The starting design is a nanobody (VHH) set against a DUF1798 family protein from Staphylococcus massiliensis, possibly a single domain of it. All structures and binding outcomes here are computed predictions, with nothing measured in an assay.

Target sequence: MDRHVLKELQVILDEIFQRFTSSKEGHAYDFYKEVVPYTKEVDAKLDLLIEEKQNIVELPYMNPMKFDNFIEHFKELTVECHFDKSRKLFIEKHKAVTYDLNYIQQHLGDIDV

Starting nanobody: QVQLVESGGGLVQAGGSLRLSCAASGSISRFLLMGWYRQAPGKERELVAAILIRSGSTYYADSVKGRFTISRDNAKNTVYLQMNSLKPEDTAVYYCAALMNRNADLYWGQGTQVTVSS

Predicted structure:
Amino acid sequence: MDRHVLKELQVILDEIFQRFTSSKEGHAYDFYKEVVPYTKEVDAKLDLLIEEKQNIVELPYMNPMKFDNFIEHFKELTVECHFDKSRKLFIEKHKAVTYDLNYIQQHLGDIDV
Amino acid sequence: QVQLVESGGGLVQAGGSLRLSCAASGSISRFLLMGWYRQAPGKERELVAAILIRSGSTYYADSVKGRFTISRDNAKNTVYLQMNSLKPEDTAVYYCAALMNRNADLYWGQGTQVTVSS
């Protein structure tokens, strides 16, 4: 697994949080011109991680269902961050996705050495 | 191939209700999000309501909050928009839209006219 992809996804999660903050402050994102292109960009990077699914689901405390949920929640965040949504619900999902990504980075990189 | 077919539009008096349906040609589980957009004459297409297909989370434009409800029926591959307390400013062509869970391709229905008279 290229560790650069995992680091890029961590930067993207920070960007997602920044976009959510802007949405809560009243910034309106254009769905077709801004949201859709952003989701395409992130989806392309997530596809690279999905190619490693067989390796990732073999990690302790990981399984195919947990991995699929992590990917789906990540994709949901790319859309949700552009809406004026409950801060608590967004932060809870963002924390869960961040935890899973950090876990993968920590353990998959250790295996690769 | 994605096909989205809207129905339920029409003419209604202010204060009335309409229910729009959007039937997809296949499983809606392939979509990340489905929603309703509207376009009034001389205006840009605007988001009305959206639903994340897996989680069921919903989003509404401020102008329709409390009056409109979006829902889905996965078994029927259909998304609904219940529109209550309709106002003349709700008059528009309403489009169903679906965002694919892969490649984020966006698909549109042909639209259904909603006309609210005073």

Numbering runs sequentially along each chain and follows no antibody scheme. The nanobody's CDR3 lies against helical target residues: L99 touches V36, N101 hydrogen-bonds to E72 and K75, and D105 forms a salt bridge with K40. In CDR1, L32 rests on target K75 and E76. In CDR2, L52 meets target E76 and E80, while Y59 reaches E80, F83 and K85. Framework residues Y37 and L47 cover the target's loop phenylalanines, F31 and F83 respectively.

Each trial alters the incumbent, the best design so far, and is compared with it. Substitutions always refer to the nanobody.

## Trial 1

Q: Is S55K expected to be affinity-enhancing or affinity-reducing?

A: Expected to be reducing. S55 in CDR2 only grazes target E76. Lysine forms salt bridges with target E76 and E80, but also brings its positive charge near target K85 and K93. The pose shifts, and the nanobody's L32 loses K75 while its L52 loses E80. Repulsion and displacement probably outweigh the new pairing.

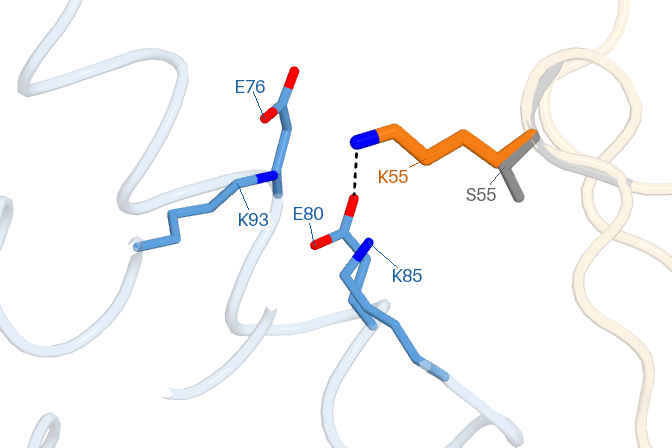
S55K near target E76, E80, K85 and K93, with the old binder laid onto the new pose, the old side chain gray, the new one orange and target residues blue. The close-ups each come from a single predicted structure, whose polar contacts are dashed; the discussion ignores those that don't recur across predictions.

## Trial 2

Q: True or false: R102A strengthens predicted binding to the target.

A: True, predicted binding improves. R102 in CDR3 hardly reaches target D43, and alanine just brushes D43 and K75. Elsewhere, framework E44 comes near the like-charged target D30. These contacts do not explain the gain, though shedding a long, underused cation near target K75 may help. R102A joins the incumbent.

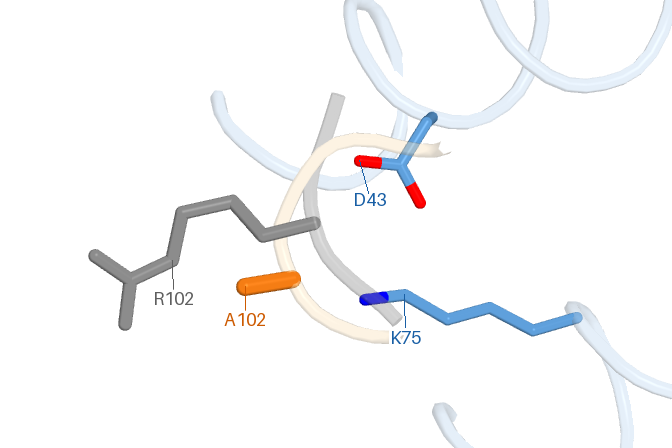
R102A beside target D43 and K75.

## Trial 3

Q: Is predicted binding better after L32R+A104S, or not?

A: Not. It is predicted to be worse. Leucine 32 packs against target K75 and E76; arginine bonds with D43 and T78 but leaves E76 and puts a positive charge beside K75. The nanobody's N101 loses its side-chain hydrogen bond to that lysine. In CDR3, serine 104 keeps alanine's packing on target T39 and K40 and adds hydrogen bonds to T39 and D43. The disturbance at K75 is a plausible cause, but neither substitution is tested alone.

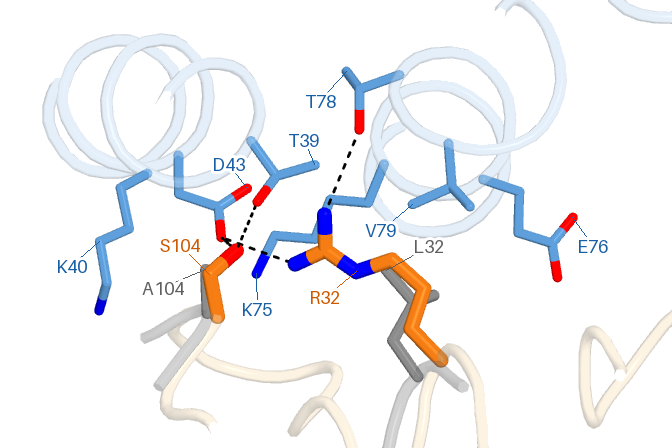
L32R+A104S among target T39, K40, D43, K75, E76 and T78.

## Trial 4

Q: Is N101R expected to raise or lower affinity?

A: Expected to lower it. Asparagine's side chain hydrogen-bonds to both target E72 and K75. Arginine forms a salt bridge with E72 but holds K75 only through the backbone, and the nanobody's L99 loses target V36. A neutral amide can donate to an acid and accept from a lysine, which probably suits this mixed-charge spot better.

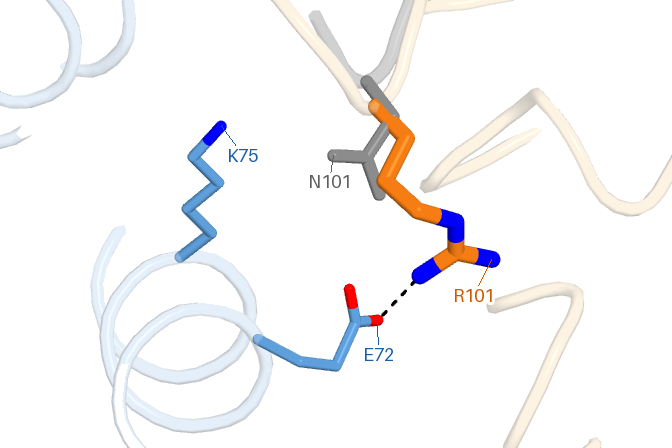
N101R with target E72 and K75.

## Trial 5

Q: True or false: L99V strengthens binding in the prediction.

A: False; predicted binding gets much weaker. The shorter, β-branched valine gives up leucine's contact with target V36 and touches F31 instead. CDR3 gains backbone hydrogen bonds, but N101's side chain loses target K75, and L52 in CDR2 loses E76. Leucine's reach seems to help seat the loop.

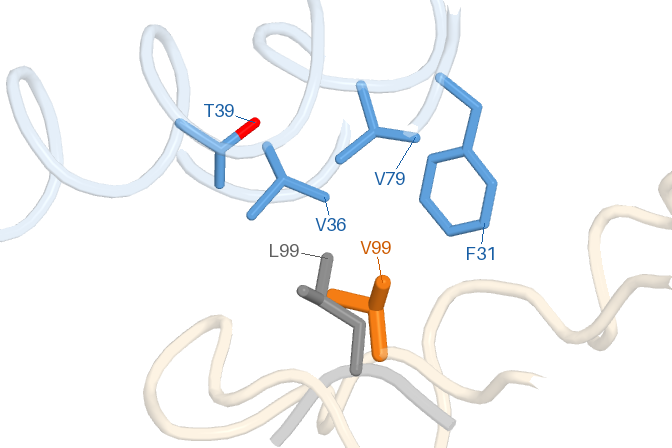
L99V near target F31, V36, T39 and V79.

## Trial 6

Q: Is predicted binding better after L32I+L99I+L106F, or not?

A: Not. It is predicted to be far worse. These leucines previously rest on target K75 and E76 (L32), V36 (L99) and Y32 (L106, in CDR3). The variant cannot be placed reliably, so there are no new contacts to read. All the replacements are hydrophobic, which suggests that shape matters, without showing where.

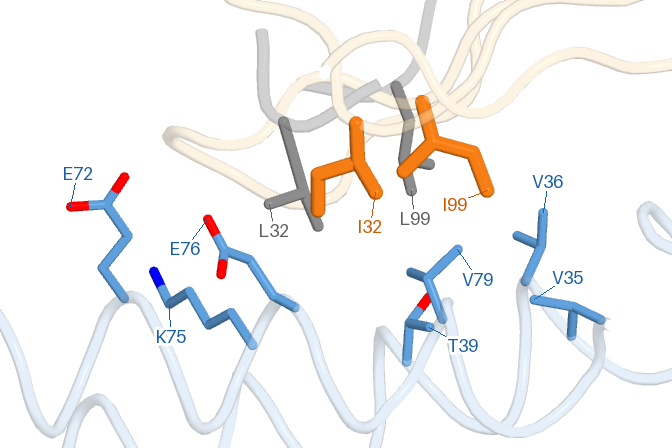
L32I and L99I near target V36, T39, K75 and E76.

## Trial 7

Q: Is L32I+Y59R expected to be affinity-enhancing or affinity-reducing?

A: Expected to be strongly reducing. In the incumbent, L32 lies on target K75 and E76, and Y59 on F83. Again no dependable pose emerges. Arginine may be a poor cover for the phenylalanine, but L32I is shared with the previous trial and could equally be responsible.

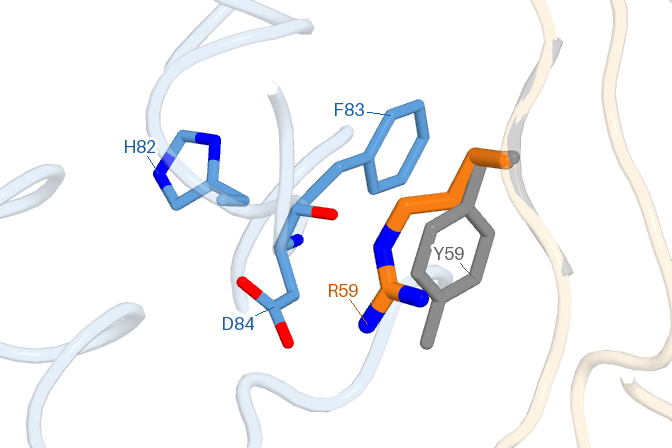
Y59R near target H82, F83 and D84, with the variant laid onto the earlier design's pose.

## Trial 8

Q: True or false: R54K+Y59I+D105E strengthens predicted binding.

A: True, the prediction improves. In CDR2, lysine 54 keeps arginine's packing on target E72 and adds a hydrogen bond to N69. Isoleucine 59 takes over tyrosine's contact with target F83, and glutamate 105 preserves the salt bridge with K40. The nanobody's S57 gains a hydrogen bond to target E80, perhaps because the smaller residue at 59 leaves room. Credit cannot be divided from this trial, and all three substitutions carry forward.

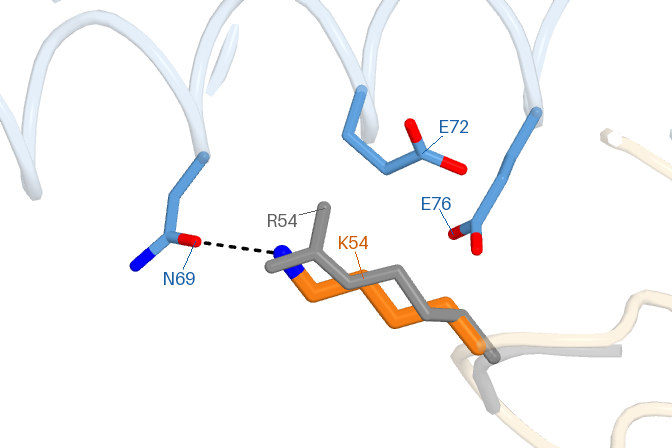
R54K with target N69, E72 and E76.

## Trial 9

Q: Is modelled binding better after L52K+S57R, or not?

A: Not. It is modelled as far worse. L52 packs against target E76 and E80, and S57 hydrogen-bonds to E80 and K85. With long cations at both positions, the binder's placement becomes uncertain. The acids look like natural partners, but crowding and the nearby target lysines may outweigh any attraction.

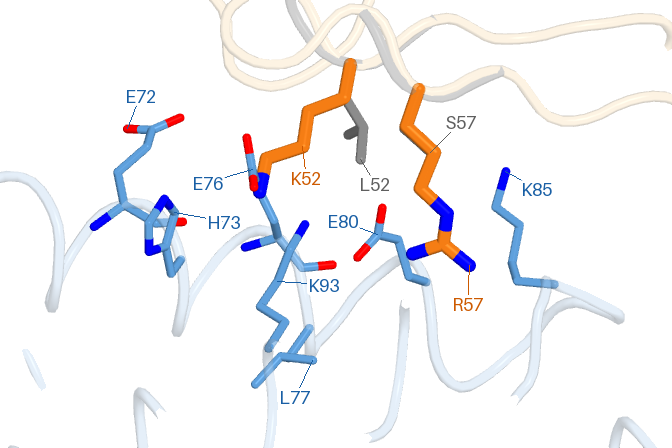
L52K+S57R near target E76, E80, K85 and K93, with the variant laid onto the earlier design's pose.

## Trial 10

Q: Is L32R+A102L expected to enhance or reduce affinity?

A: Expected to reduce it sharply. Arginine 32 again trades leucine's contact with target E76 for a salt bridge to D43, next to the positive K75. The nanobody's N101 again loses its side-chain bond to K75. Leucine 102, like alanine, only skims target D47 and K75. The recurring pattern casts suspicion on L32R, although A102L may contribute.

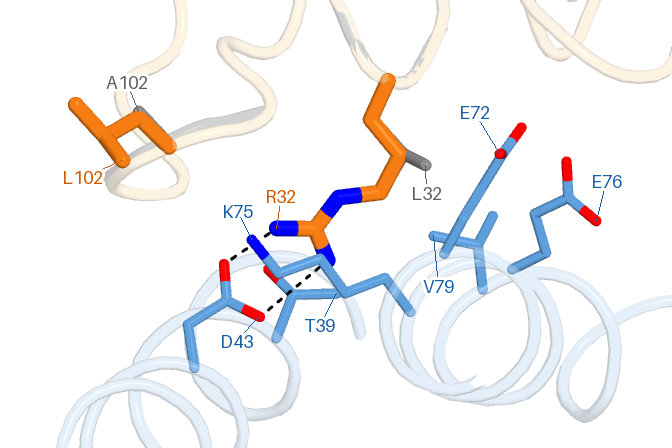
L32R+A102L near target D43, E72, K75 and E76.

## Trial 11

Q: True or false: S55T+I59Y+N101R strengthens computed binding.

A: False; computed binding gets much weaker. Threonine 55 grazes target E80 where serine grazed E76, and tyrosine 59 keeps the F83 contact. Arginine 101 forms salt bridges with target E72 and E76 but abandons the hydrogen bonds to K75. The nanobody's L32 also loses K75, and its L52 loses E76. N101R is unfavorable alone in trial 4, so it probably accounts for part of the drop.

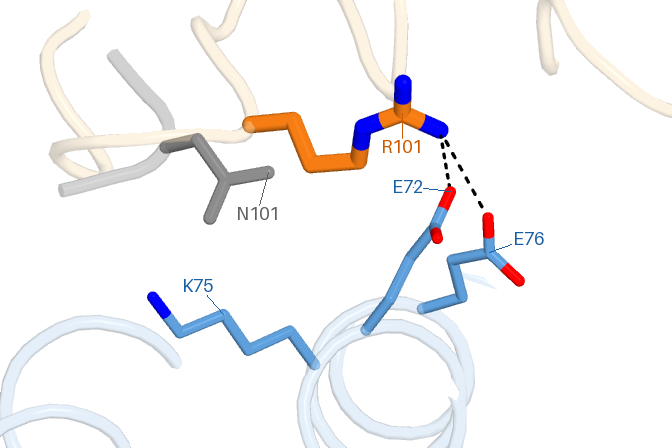
N101R with target E72, K75 and E76.

## Trial 12

Q: Is predicted binding better after L33M+I59M, or not?

A: Not. It is predicted to be much worse. Methionine 33 in CDR1 keeps leucine's contact with target F31 and adds F83, while methionine 59 keeps F83 and adds H82. However, the pose moves, and the nanobody's L32, L47 and L52 lose target K75, F83 and E76 respectively. The longer side chains may gain their contacts by displacing the rest of the interface.

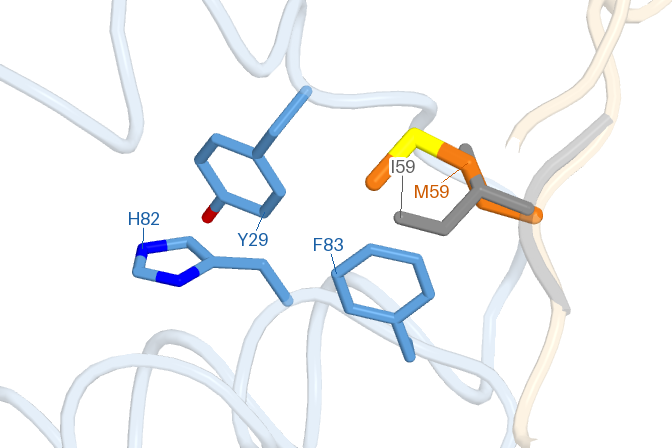
I59M near target Y29, H82 and F83, with the old binder laid onto the new pose.

## Trial 13

Q: Is N101Q+E105L expected to be affinity-enhancing or affinity-reducing?

A: Expected to be greatly reducing. Glutamine is an amide like asparagine, but one carbon longer, and it loses the side-chain hydrogen bonds to target E72 and K75, keeping the backbone bond. Leucine 105 gives up the salt bridge with target K40 and finds no lasting partner. Either loss could explain the result, and a new salt bridge from the nanobody's K54 to target E72 does not compensate.

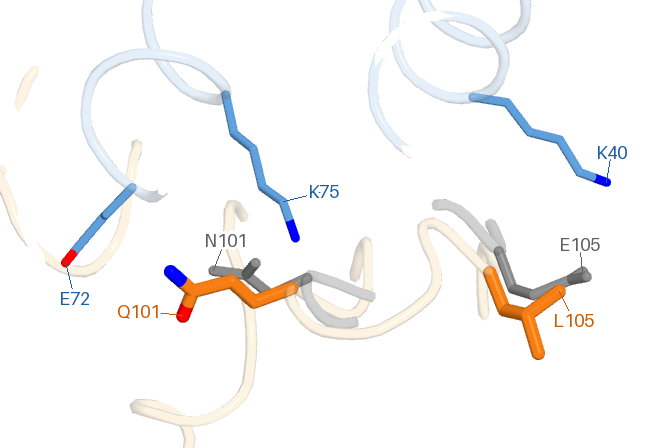
N101Q+E105L near target K40, E72 and K75.

## Trial 14

Q: True or false: S55H strengthens predicted binding to the target.

A: False; predicted binding is far weaker. Serine makes only glancing contact with target E76, yet histidine leaves the complex without a trustworthy pose. Taken with S55K, this suggests that the position has little room for a large side chain.

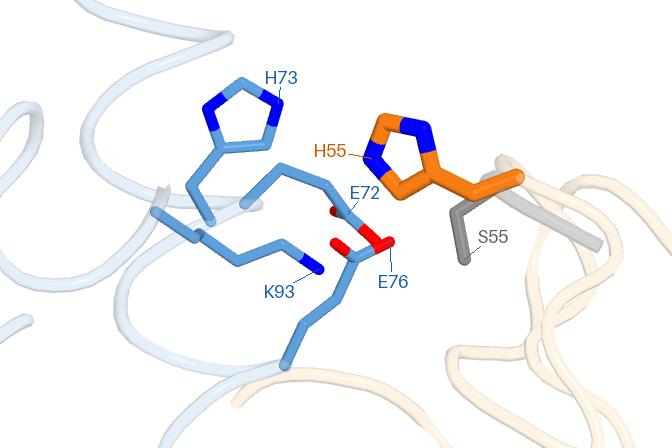
S55H near target E72, H73, E76 and K93, with the variant laid onto the earlier design's pose.

## Trial 15

Q: Is predicted binding better after I59Y, or not?

A: Not. The prediction is worse. Tyrosine retains isoleucine's contact with target F83, adds packing on K85 and hydrogen-bonds to E80. Meanwhile the nanobody's S57 loses its hydrogen bonds to E80 and K85, and T58 loses its backbone bond to K85. This lone reversal supports a role for Y59I in trial 8: isoleucine appears to cover F83 without displacing its neighbors.

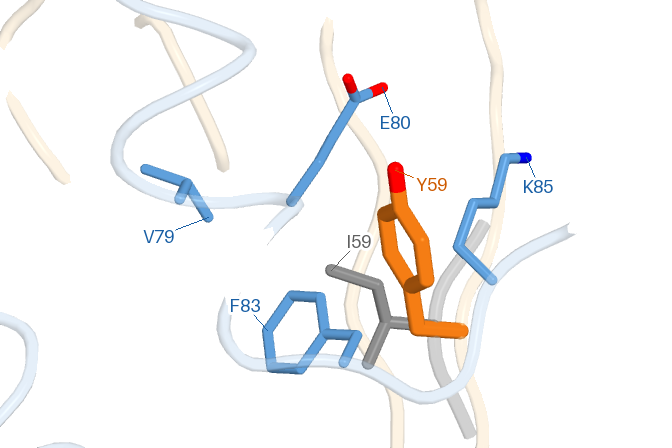
I59Y with target V79, E80, F83 and K85.

## Trial 16

Q: Is K54R+A104S expected to raise or lower affinity?

A: Expected to raise it. Arginine 54 keeps the packing on target E72 but drops lysine's hydrogen bond to N69. Alanine 104 rests on target K40; serine also packs against T39 and hydrogen-bonds to T39 and D43. Its small hydroxyl is the likelier source of the gain, though the substitutions are not separated. Both enter the incumbent.

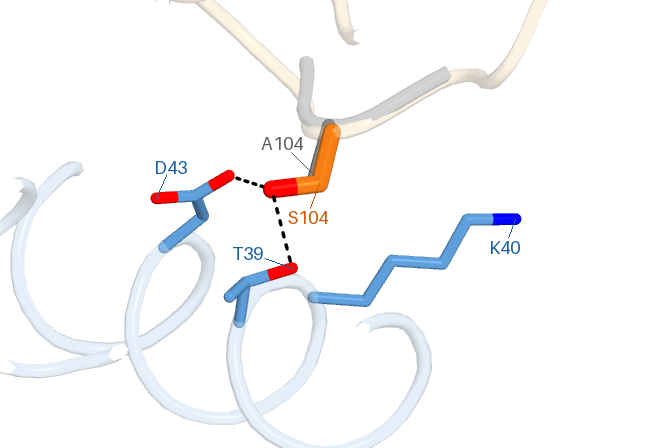
A104S with target T39, K40 and D43.

## Trial 17

Q: True or false: L33I strengthens modelled binding.

A: False; modelled binding gets much weaker. Leucine packs against target F31, whereas isoleucine leaves that ring and only brushes V79. Framework L47 loses F31 too, and a new hydrogen bond from R54 to target N69 does not make up for it. Branching nearer the backbone probably spoils the hydrophobic fit around F31.

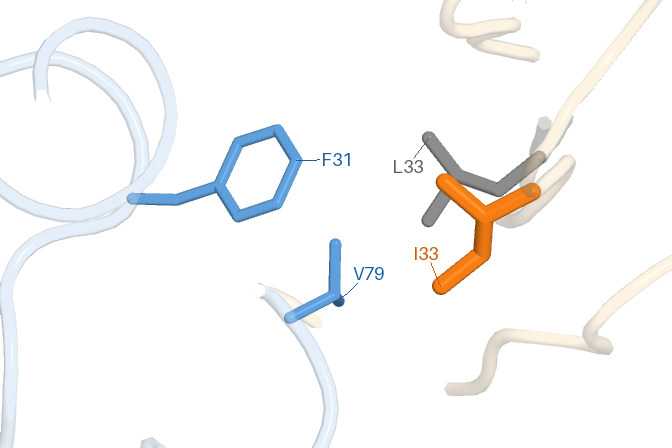
L33I near target F31 and V79.

## What this target wants

The best design comes from trial 16 and carries Y59I+R102A+A104S+D105E, with position 54 back to arginine. Its predicted binding is far better than the start's, and its interface is modelled with confidence.

Final nanobody: QVQLVESGGGLVQAGGSLRLSCAASGSISRFLLMGWYRQAPGKERELVAAILIRSGSTIYADSVKGRFTISRDNAKNTVYLQMNSLKPEDTAVYYCAALMNANSELYWGQGTQVTVSS

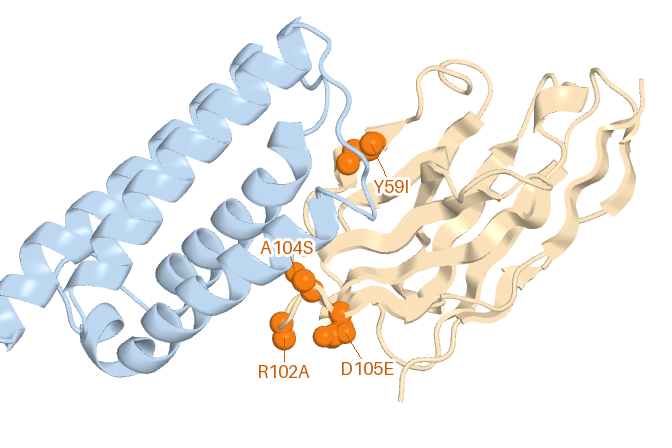
The whole final complex, with the target pale blue, the binder pale orange and side chains that differ from the start as orange spheres.

The predictions favor closely fitted hydrophobic side chains: nanobody L33, Y37 and L47 around target F31, L47 and I59 on F83, L99 on V36, and L106 and W108 on Y32. Nanobody L32 and L52 lie along the target's K75 to E80 stretch, and no variant replacing either is favored, despite the charges nearby.

For polar contacts, the predictions favor short side chains that can both donate and accept hydrogen bonds: N101 for target E72 and K75, S57 for E80 and K85, and probably S104 for T39 and D43. The favored designs also keep an acid at nanobody position 105 facing target K40, arginine or lysine at 54 against E72, and small residues at 55 and 102.

They disfavor adding cations to reach the target's acids, which sit among lysines, and swapping interface leucines for β-branched residues. Extra bulk at 55 or 59 also fares poorly. A new contact seldom pays in these predictions when it displaces those already holding the pose.